The target is the nucleoside 2-deoxyribosyltransferase-like protein from Candidatus Saccharimonadia.

Target sequence: MRVISPDNRGLHEILPSVDLFLAGGITNCPDWQAEALALLSNQDITVANPRRKRALAFQGKGATHQIEWEYEYLKRARVVLFWFPKESLCPIALFELGKELESGSRVVIGVHPEYSRRFDVITQVRCYDPEFPVYDKLADVVVAAQLALNY

Starting minibinder: SREREALQRLLSLLQAALAFARQAERRRARGGGDGDAESTRFFSNQFKEIAYMLMRELGFSEEEAKRRLPEDMSRDEMRELARRLRALVDQ

This is the structural model for those sequences.
């Protein structure tokens, strides 16, 4: 498994595609990305992880780089995993989910049972496709991502 | 129970495979390439494999399960089967 992140200094090495993008809570929530990566560790895949080791300001050159990096790798990902933790609203992940669903991207969606806007997310997904699965547990979202990666 | 948890997991994977096939089909309808057609076929086959396993776990015979999985099954037929299997799992 190869993991790329905005912390990687190889900006000239923008990959033409990645297998999986980990979208969702970063600020003020547990490092669920590390948990997802541990569950995927024996897979021969490239994963884009937008979570940095150190937090950035919400404006300026670092923020611009983060946003552009996420934009490019969301576009280049074969599968986008969304996780909405209970600790954070994740406002950027909310509008990214809407964009990826409308574009027809292959997505897997997880929402913690105590996520504050859980009903909004489930209802919007139901409007998109009444049978589209939304998982309660991160481990189950990761299993769905593995299924999605089989093609 | 462990059996009910296994059934719920298979049902969740069944729904995922259907969703991926439907997404690829929509991309194909919007001018997607051969990759979207192949993706639709791939996840439709994944749906059938998972549906077969789920029906066998629910007690369907091999013949009964195969009869419900015709070779030329549409996505609408898959959605209907998934809905019926969900109802059986929920009992």
């Amino acid at each position: 498994m190869r993991v790329i992140s905005p912390d990687n200094r190889g900006l000239h090495e923008i990959l033409p595609s990645v297998d999986l993008f980990l979208a969702g809570g970063i600020t003020n929530c547990p490092d669920w990305q590390a948990e997802a990566l541990a569950l995927l560790s024996n897979q021969d895949i490239t994963v884009a992880n937008p979570r940095r080791k150190r937090a950035l300001a919400f404006q300026g050159k670092g923020a611009t780089h983060q946003i552009e990096w996420e934009y490019e790798y969301l576009k280049r990902a074969r599968v986008v995993l969304f996780w909405f933790p209970k600790e954070s609203l994740c406002p950027i992940a909310l509008f990214e989910l809407g964009k990826e669903l409308e574009s027809g991207s292959r997505v897997v969606i997880g929402v913690h049972p105590e996520y504050s806007r859980r009903f909004d997310v489930i209802t919007q997904v139901r409007c998109y496709d009444p049978e589209f699965p939304v998982y309660d547990k991160l481990a189950d979202v990761v299993v769905a991502a593995q299924l999605a990666l089989n093609y | 129970s462990r059996e009910r948890e296994a059934l719920q997991r298979l049902l969740s994977l069944l729904q995922a495979a259907l969703a991926f096939a439907r997404q690829a089909e929509r991309r194909r309808a919007r001018g997607g390439g051969d990759g979207d057609a192949e993706s639709t076929r791939f996840f439709s086959n994944q749906f059938k494999e998972i549906a077969y396993m789920l029906m066998r776990e629910l007690g369907f015979s091999e013949e009964e399960a195969k009869r419900r999985l015709p070779e030329d099954m549409s996505r609408d037929e898959m959605r209907e089967l998934a809905r019926r299997l969900r109802a059986l799992v929920d009992q």

All structures and changes in binding described here are computed predictions rather than measurements.

The first mutant, A17L/Q23I, ranks far lower than the starting design and has no reliably predicted pose. Both sites lie in binder helix 1, where A17 only grazes target L147, while Q23 hydrogen-bonds to Y128 and the S105 backbone and rests against F132. (Throughout, residues numbered above 100 are the target's.) Isoleucine cannot make these side-chain bonds, although crowding by the new leucine could also be responsible.

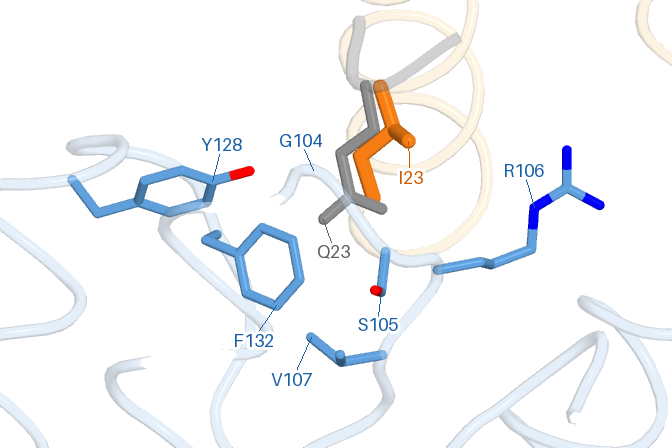
Q23I near target S105, Y128 and F132, with the old side chain in gray, the new one in orange and target residues in blue. Each close-up shows one of several predicted models, with close polar atoms joined by dashes; a bond that most other predictions lack is treated as absent in the text.

With F20L/S39E, predicted binding is greatly improved. In helix 1, leucine keeps the phenylalanine's contacts with R106, L147 and A148, giving up only V108. In helix 2, glutamate replaces the serine's hydrogen bond to R106 with a salt bridge and still lies against Y151. Charge pairing is a plausible source of the gain, though neither substitution is tested alone. This mutant becomes the current lead.

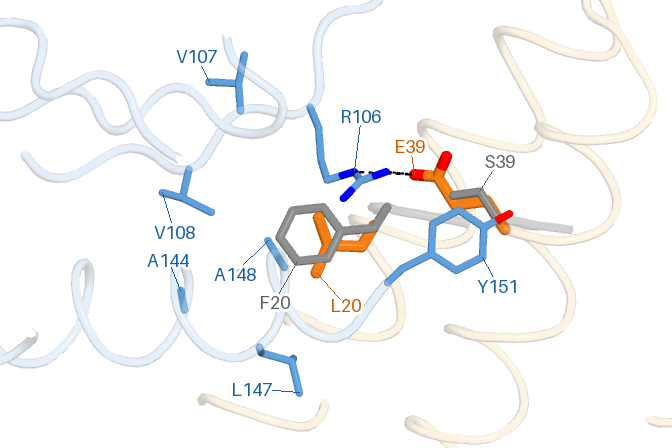
F20L and S39E with target R106, V108, L147, A148 and Y151.

R22Y/E38W ranks lower than the current lead. Tyrosine in helix 1 lies against D129 but lacks the charge for the arginine's salt bridge. In helix 2, tryptophan scarcely reaches Y151, against which the glutamate packed, so its bulk adds little.

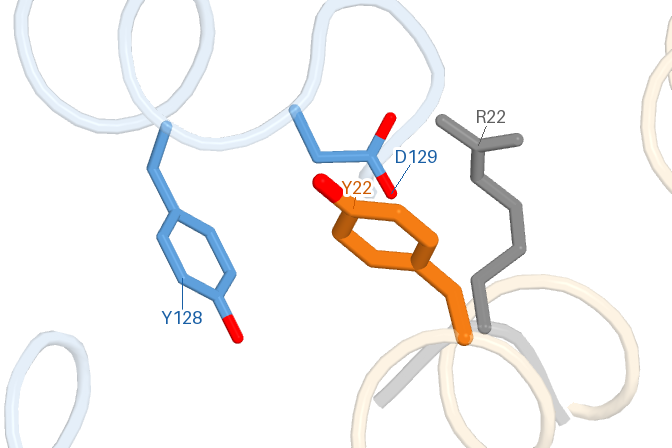
R22Y beside target Y128 and D129.

For A19Y/R22H/G35V, predicted binding is sharply reduced. Y19 adds E131 to the alanine's contacts with F132 and P133, and H22 holds D129 by a hydrogen bond instead of a salt bridge. In helix 2, V35 loses the glycine's backbone hydrogen bond to Y151, and nearby E38 also leaves that residue. A disturbed fit around Y151 or excess bulk at position 19 may be the cause.

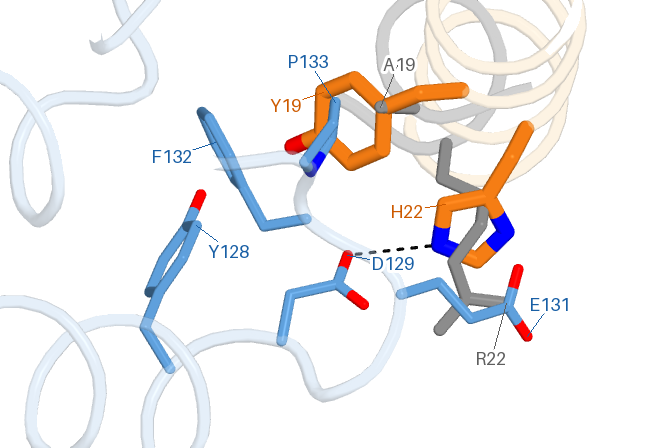
A19Y and R22H along target D129, E131, F132 and P133.

The helix 2 mutant F43A/Q46R ranks far lower. F43 packs against A148 and Y151, and Q46 sits at the edge of L147 and N150, but neither replacement keeps a steady contact. Trimming the ring to a methyl group probably leaves a hydrophobic patch uncovered.

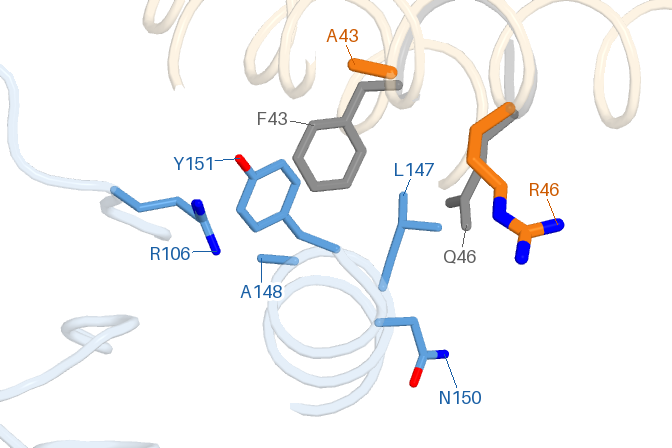
F43A and Q46R facing target L147, A148, N150 and Y151.

Q15N/A19R/E39L greatly reduces predicted binding, and the complex cannot be modelled with confidence. In the current lead, Q15 contacts P133, A19 contacts F132 and P133, and E39 pairs with R106. Leucine cannot form that salt bridge, and arginine brings a long, charged chain to a nonpolar surface, but without a pose these effects cannot be separated.

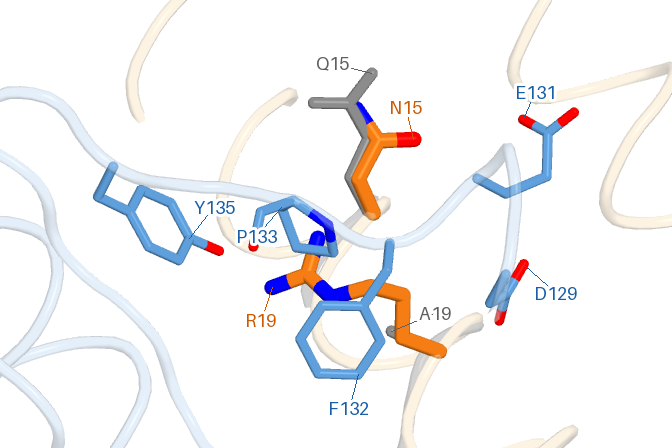
A19R and Q15N near target F132 and P133, with the mutant laid onto the current lead's pose.

E38D/F43K/R79K ranks well below the current lead, with a large drop in predicted binding. The shorter D38 hardly reaches Y151. K43 trades packing on A148 and Y151 for hydrogen bonds to the L147 and N150 backbones, while K79, in helix 4, keeps the arginine's contact with E131 and adds a salt bridge. The new polar bonds appear to be poor compensation for the lost packing.

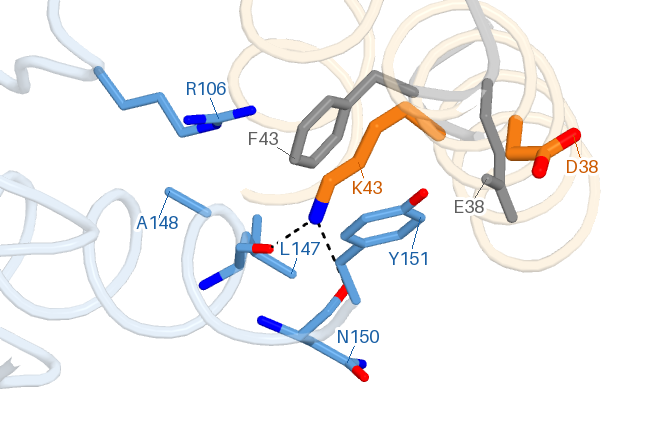
F43K and E38D with target L147, A148, N150 and Y151.

Predicted binding is much reduced in A17V/F42L/F43M. Valine makes firmer contact with L147 than alanine does. In helix 2, however, L42 loses N150 and M43 loses A148, although both still reach Y151, and the backbone bond from binder S12 to Y135 disappears. Hydrophobicity alone may be insufficient here, with the shape of the rings also mattering.

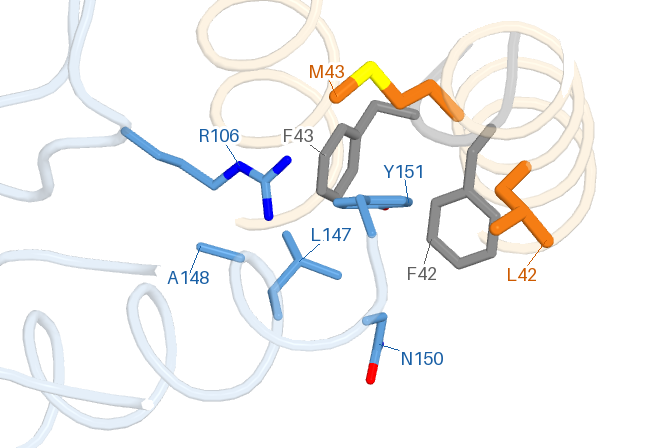
F43M and F42L beside target A148, N150 and Y151.

G35W/Q46W ranks far lower. W35 retains the backbone hydrogen bond to Y151, and W46 packs against L147, which the glutamine only brushed. The only contact listed as lost is between E38 and Y151, so the contacts do not explain so large a decline.

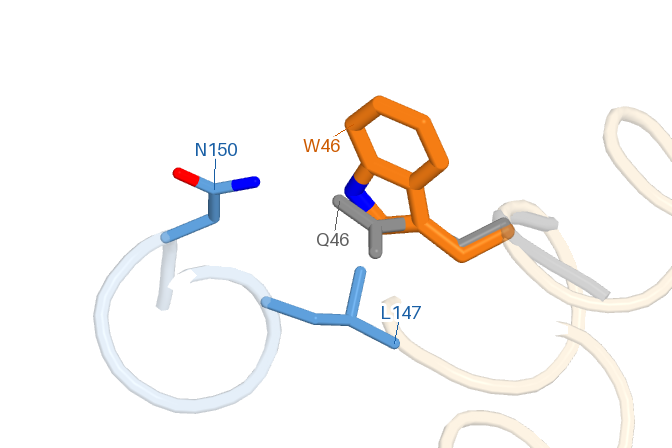
Q46W next to target L147 and N150.

A19I/R22N leaves predicted binding essentially unchanged, and the current lead is retained. Isoleucine keeps F132 and P133 and also reaches D129, while asparagine hydrogen-bonds to D129 in place of the salt bridge. Position 22 thus seems able to do without its charge, at least alongside I19.

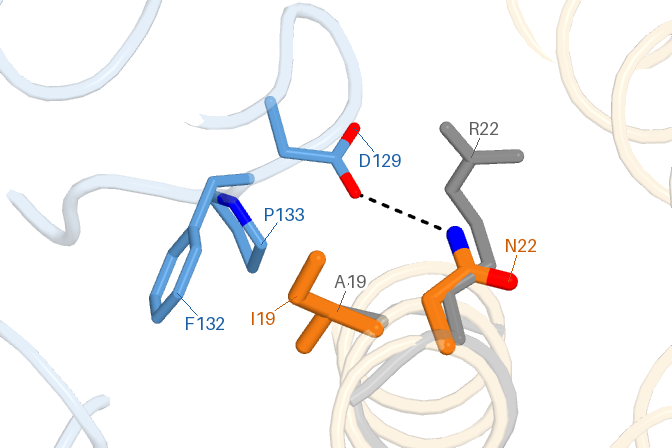
A19I and R22N with target D129, F132 and P133.

In S12V/A19Q, predicted binding is improved. V12, in helix 1, preserves the backbone bond to Y135 and adds packing on Y135, D140 and V143, a surface the small, polar serine leaves unused. Q19 keeps F132 and P133 and hydrogen-bonds to the V107 backbone. Both plausibly fill out the interface, and the mutant becomes the current lead.

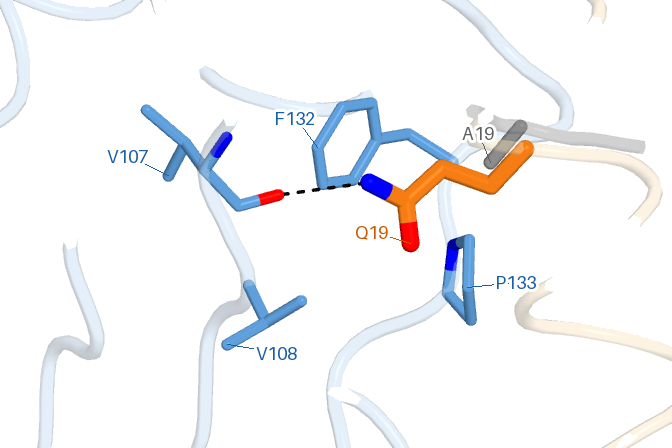
A19Q among target V107, V108, F132 and P133.

Q8H/Q23N/R79V ranks higher than the current lead and replaces it. Early in helix 1, where glutamine has no steady partner, H8 rests against D140 and hydrogen-bonds to it. N23 gives up F132 but bonds to the backbone of G104 as well as S105, suggesting that the shorter amide suits this loop. V79 still contacts E131, which gains a salt bridge to binder R83. The improvement comes despite the loss of the Q19 bond to V107.

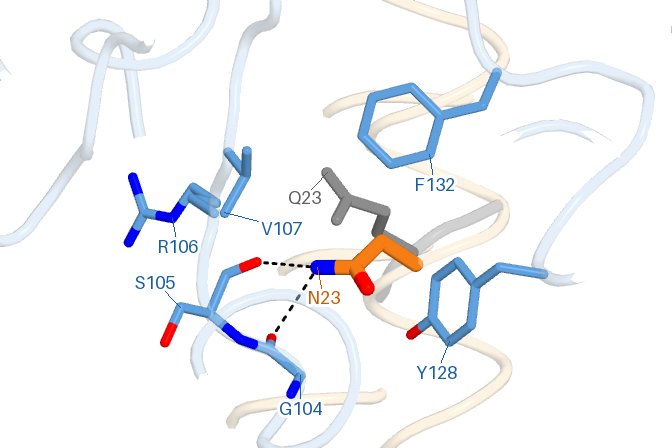
Q23N beside target G104, S105 and F132.

H8R/R30N ranks about level with the current lead and is not carried forward. R8 forms a salt bridge with D140 but also approaches the positive K137, which may cancel the benefit. At position 30, in helix 1, asparagine loses only marginal contacts with E102 and Y128.

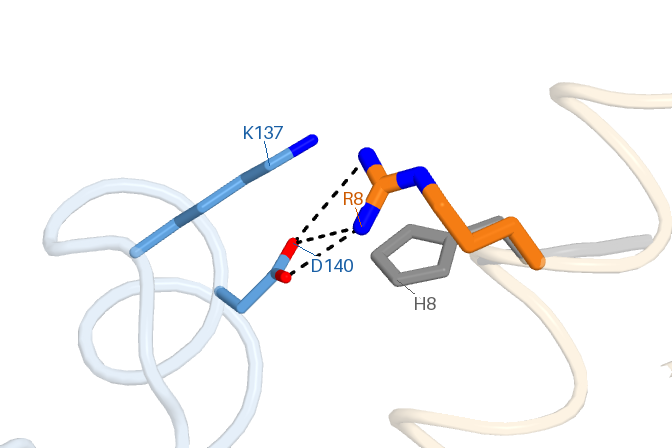
H8R with target K137 and D140.

For L20M/F42Y/Q46L, predicted binding is about unchanged, so the current lead stands. M20 keeps R106 and A148 but loses L147, which L46 now contacts. Y42 preserves the ring's packing on N150 and Y151 and adds a hydrogen bond to the N150 backbone. Elsewhere, the backbone bonds from A16 to Y135 and from G35 to Y151 are lost, so gains and losses may balance.

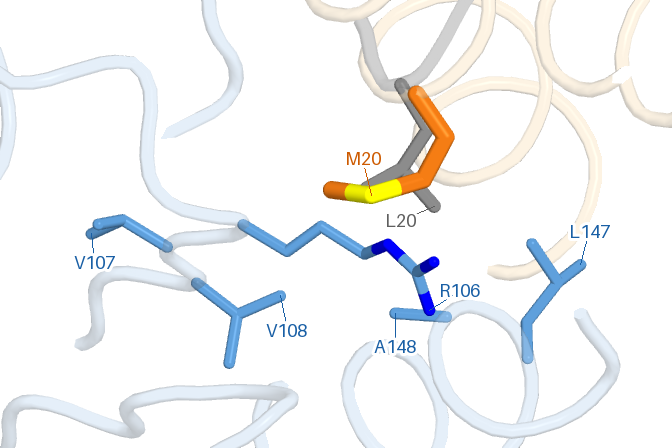
L20M near target R106, L147 and A148.

R30H/V79N makes no appreciable difference to predicted binding and is not adopted. Neither new side chain holds a steady contact, whereas R30 grazes E102 and Y128 and V79 packs on E131. Both sites appear peripheral. Binder R26 also loses its bonds to Y128 and D129, without an evident net cost.

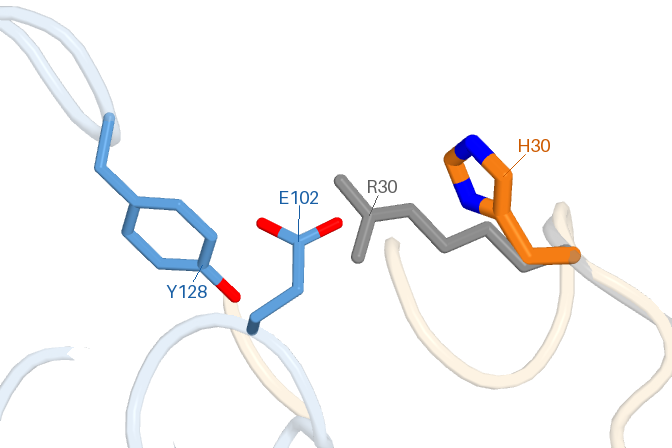
R30H beside target E102 and Y128.

A16F/R27K, both in helix 1, ranks lower. F16 extends the alanine's packing on A144 to V107, V108, P133, L147 and A148, but loses the backbone bond to Y135. K27 stays against G104 without the arginine's hydrogen bond to its backbone. Since V12 also leaves V143 and N23 leaves S105, the large ring may displace the helix, although the lysine could share responsibility.

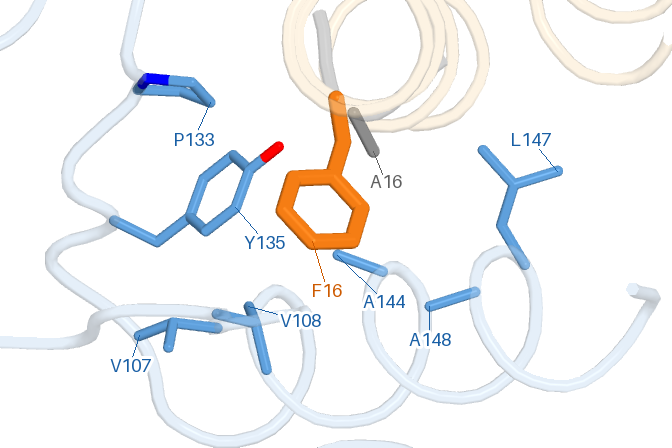
A16F among target V107, V108, P133, Y135, A144, L147 and A148.

The best design overall is therefore the lead established by Q8H/Q23N/R79V. It carries Q8H/S12V/A19Q/F20L/Q23N/S39E/R79V, has a confidently predicted interface and ranks far higher than the start.

Final minibinder: SREREALHRLLVLLQAALQLARNAERRRARGGGDGDAEETRFFSNQFKEIAYMLMRELGFSEEEAKRRLPEDMSRDEMVELARRLRALVDQ

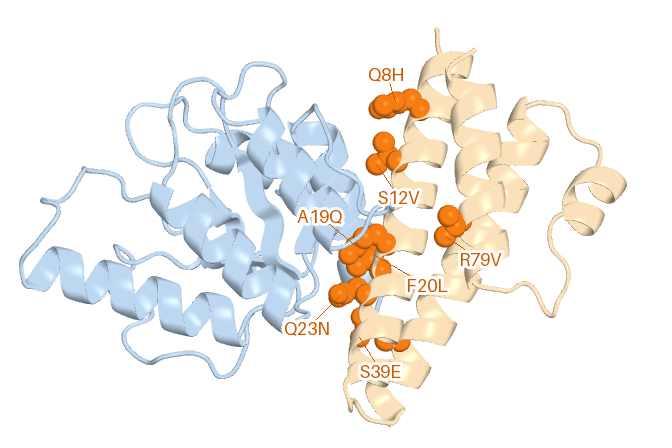
The final complex, with the target in pale blue, the binder in pale orange and side chains that differ from the start as orange spheres.

The predictions favor a binder that covers the target's V143–A148 helix face with modestly sized nonpolar side chains: V12, L13, A16 and leucine or methionine at position 20, supported by I50. Against A148, N150 and Y151 they favor aromatic rings, with phenylalanine at 43 and phenylalanine or tyrosine at 42. Around this core, the preferred polar partners are glutamate at 39 for R106, a small amide at 23 and arginine at 27 for the G104–S105 backbone, and histidine or arginine at 8 for D140. Position 19 accommodates alanine, isoleucine or glutamine over F132 and P133, while positions 30 and 79 appear tolerant.

The predictions disfavor mutants that replace F43, G35 or E38, put a hydrophobic residue at 23 or 39, enlarge A16 or A17, or place tyrosine or arginine at 19. Because every substitution is tested in combination, these preferences remain inferences, and a mutant that adds contacts can still rank lower.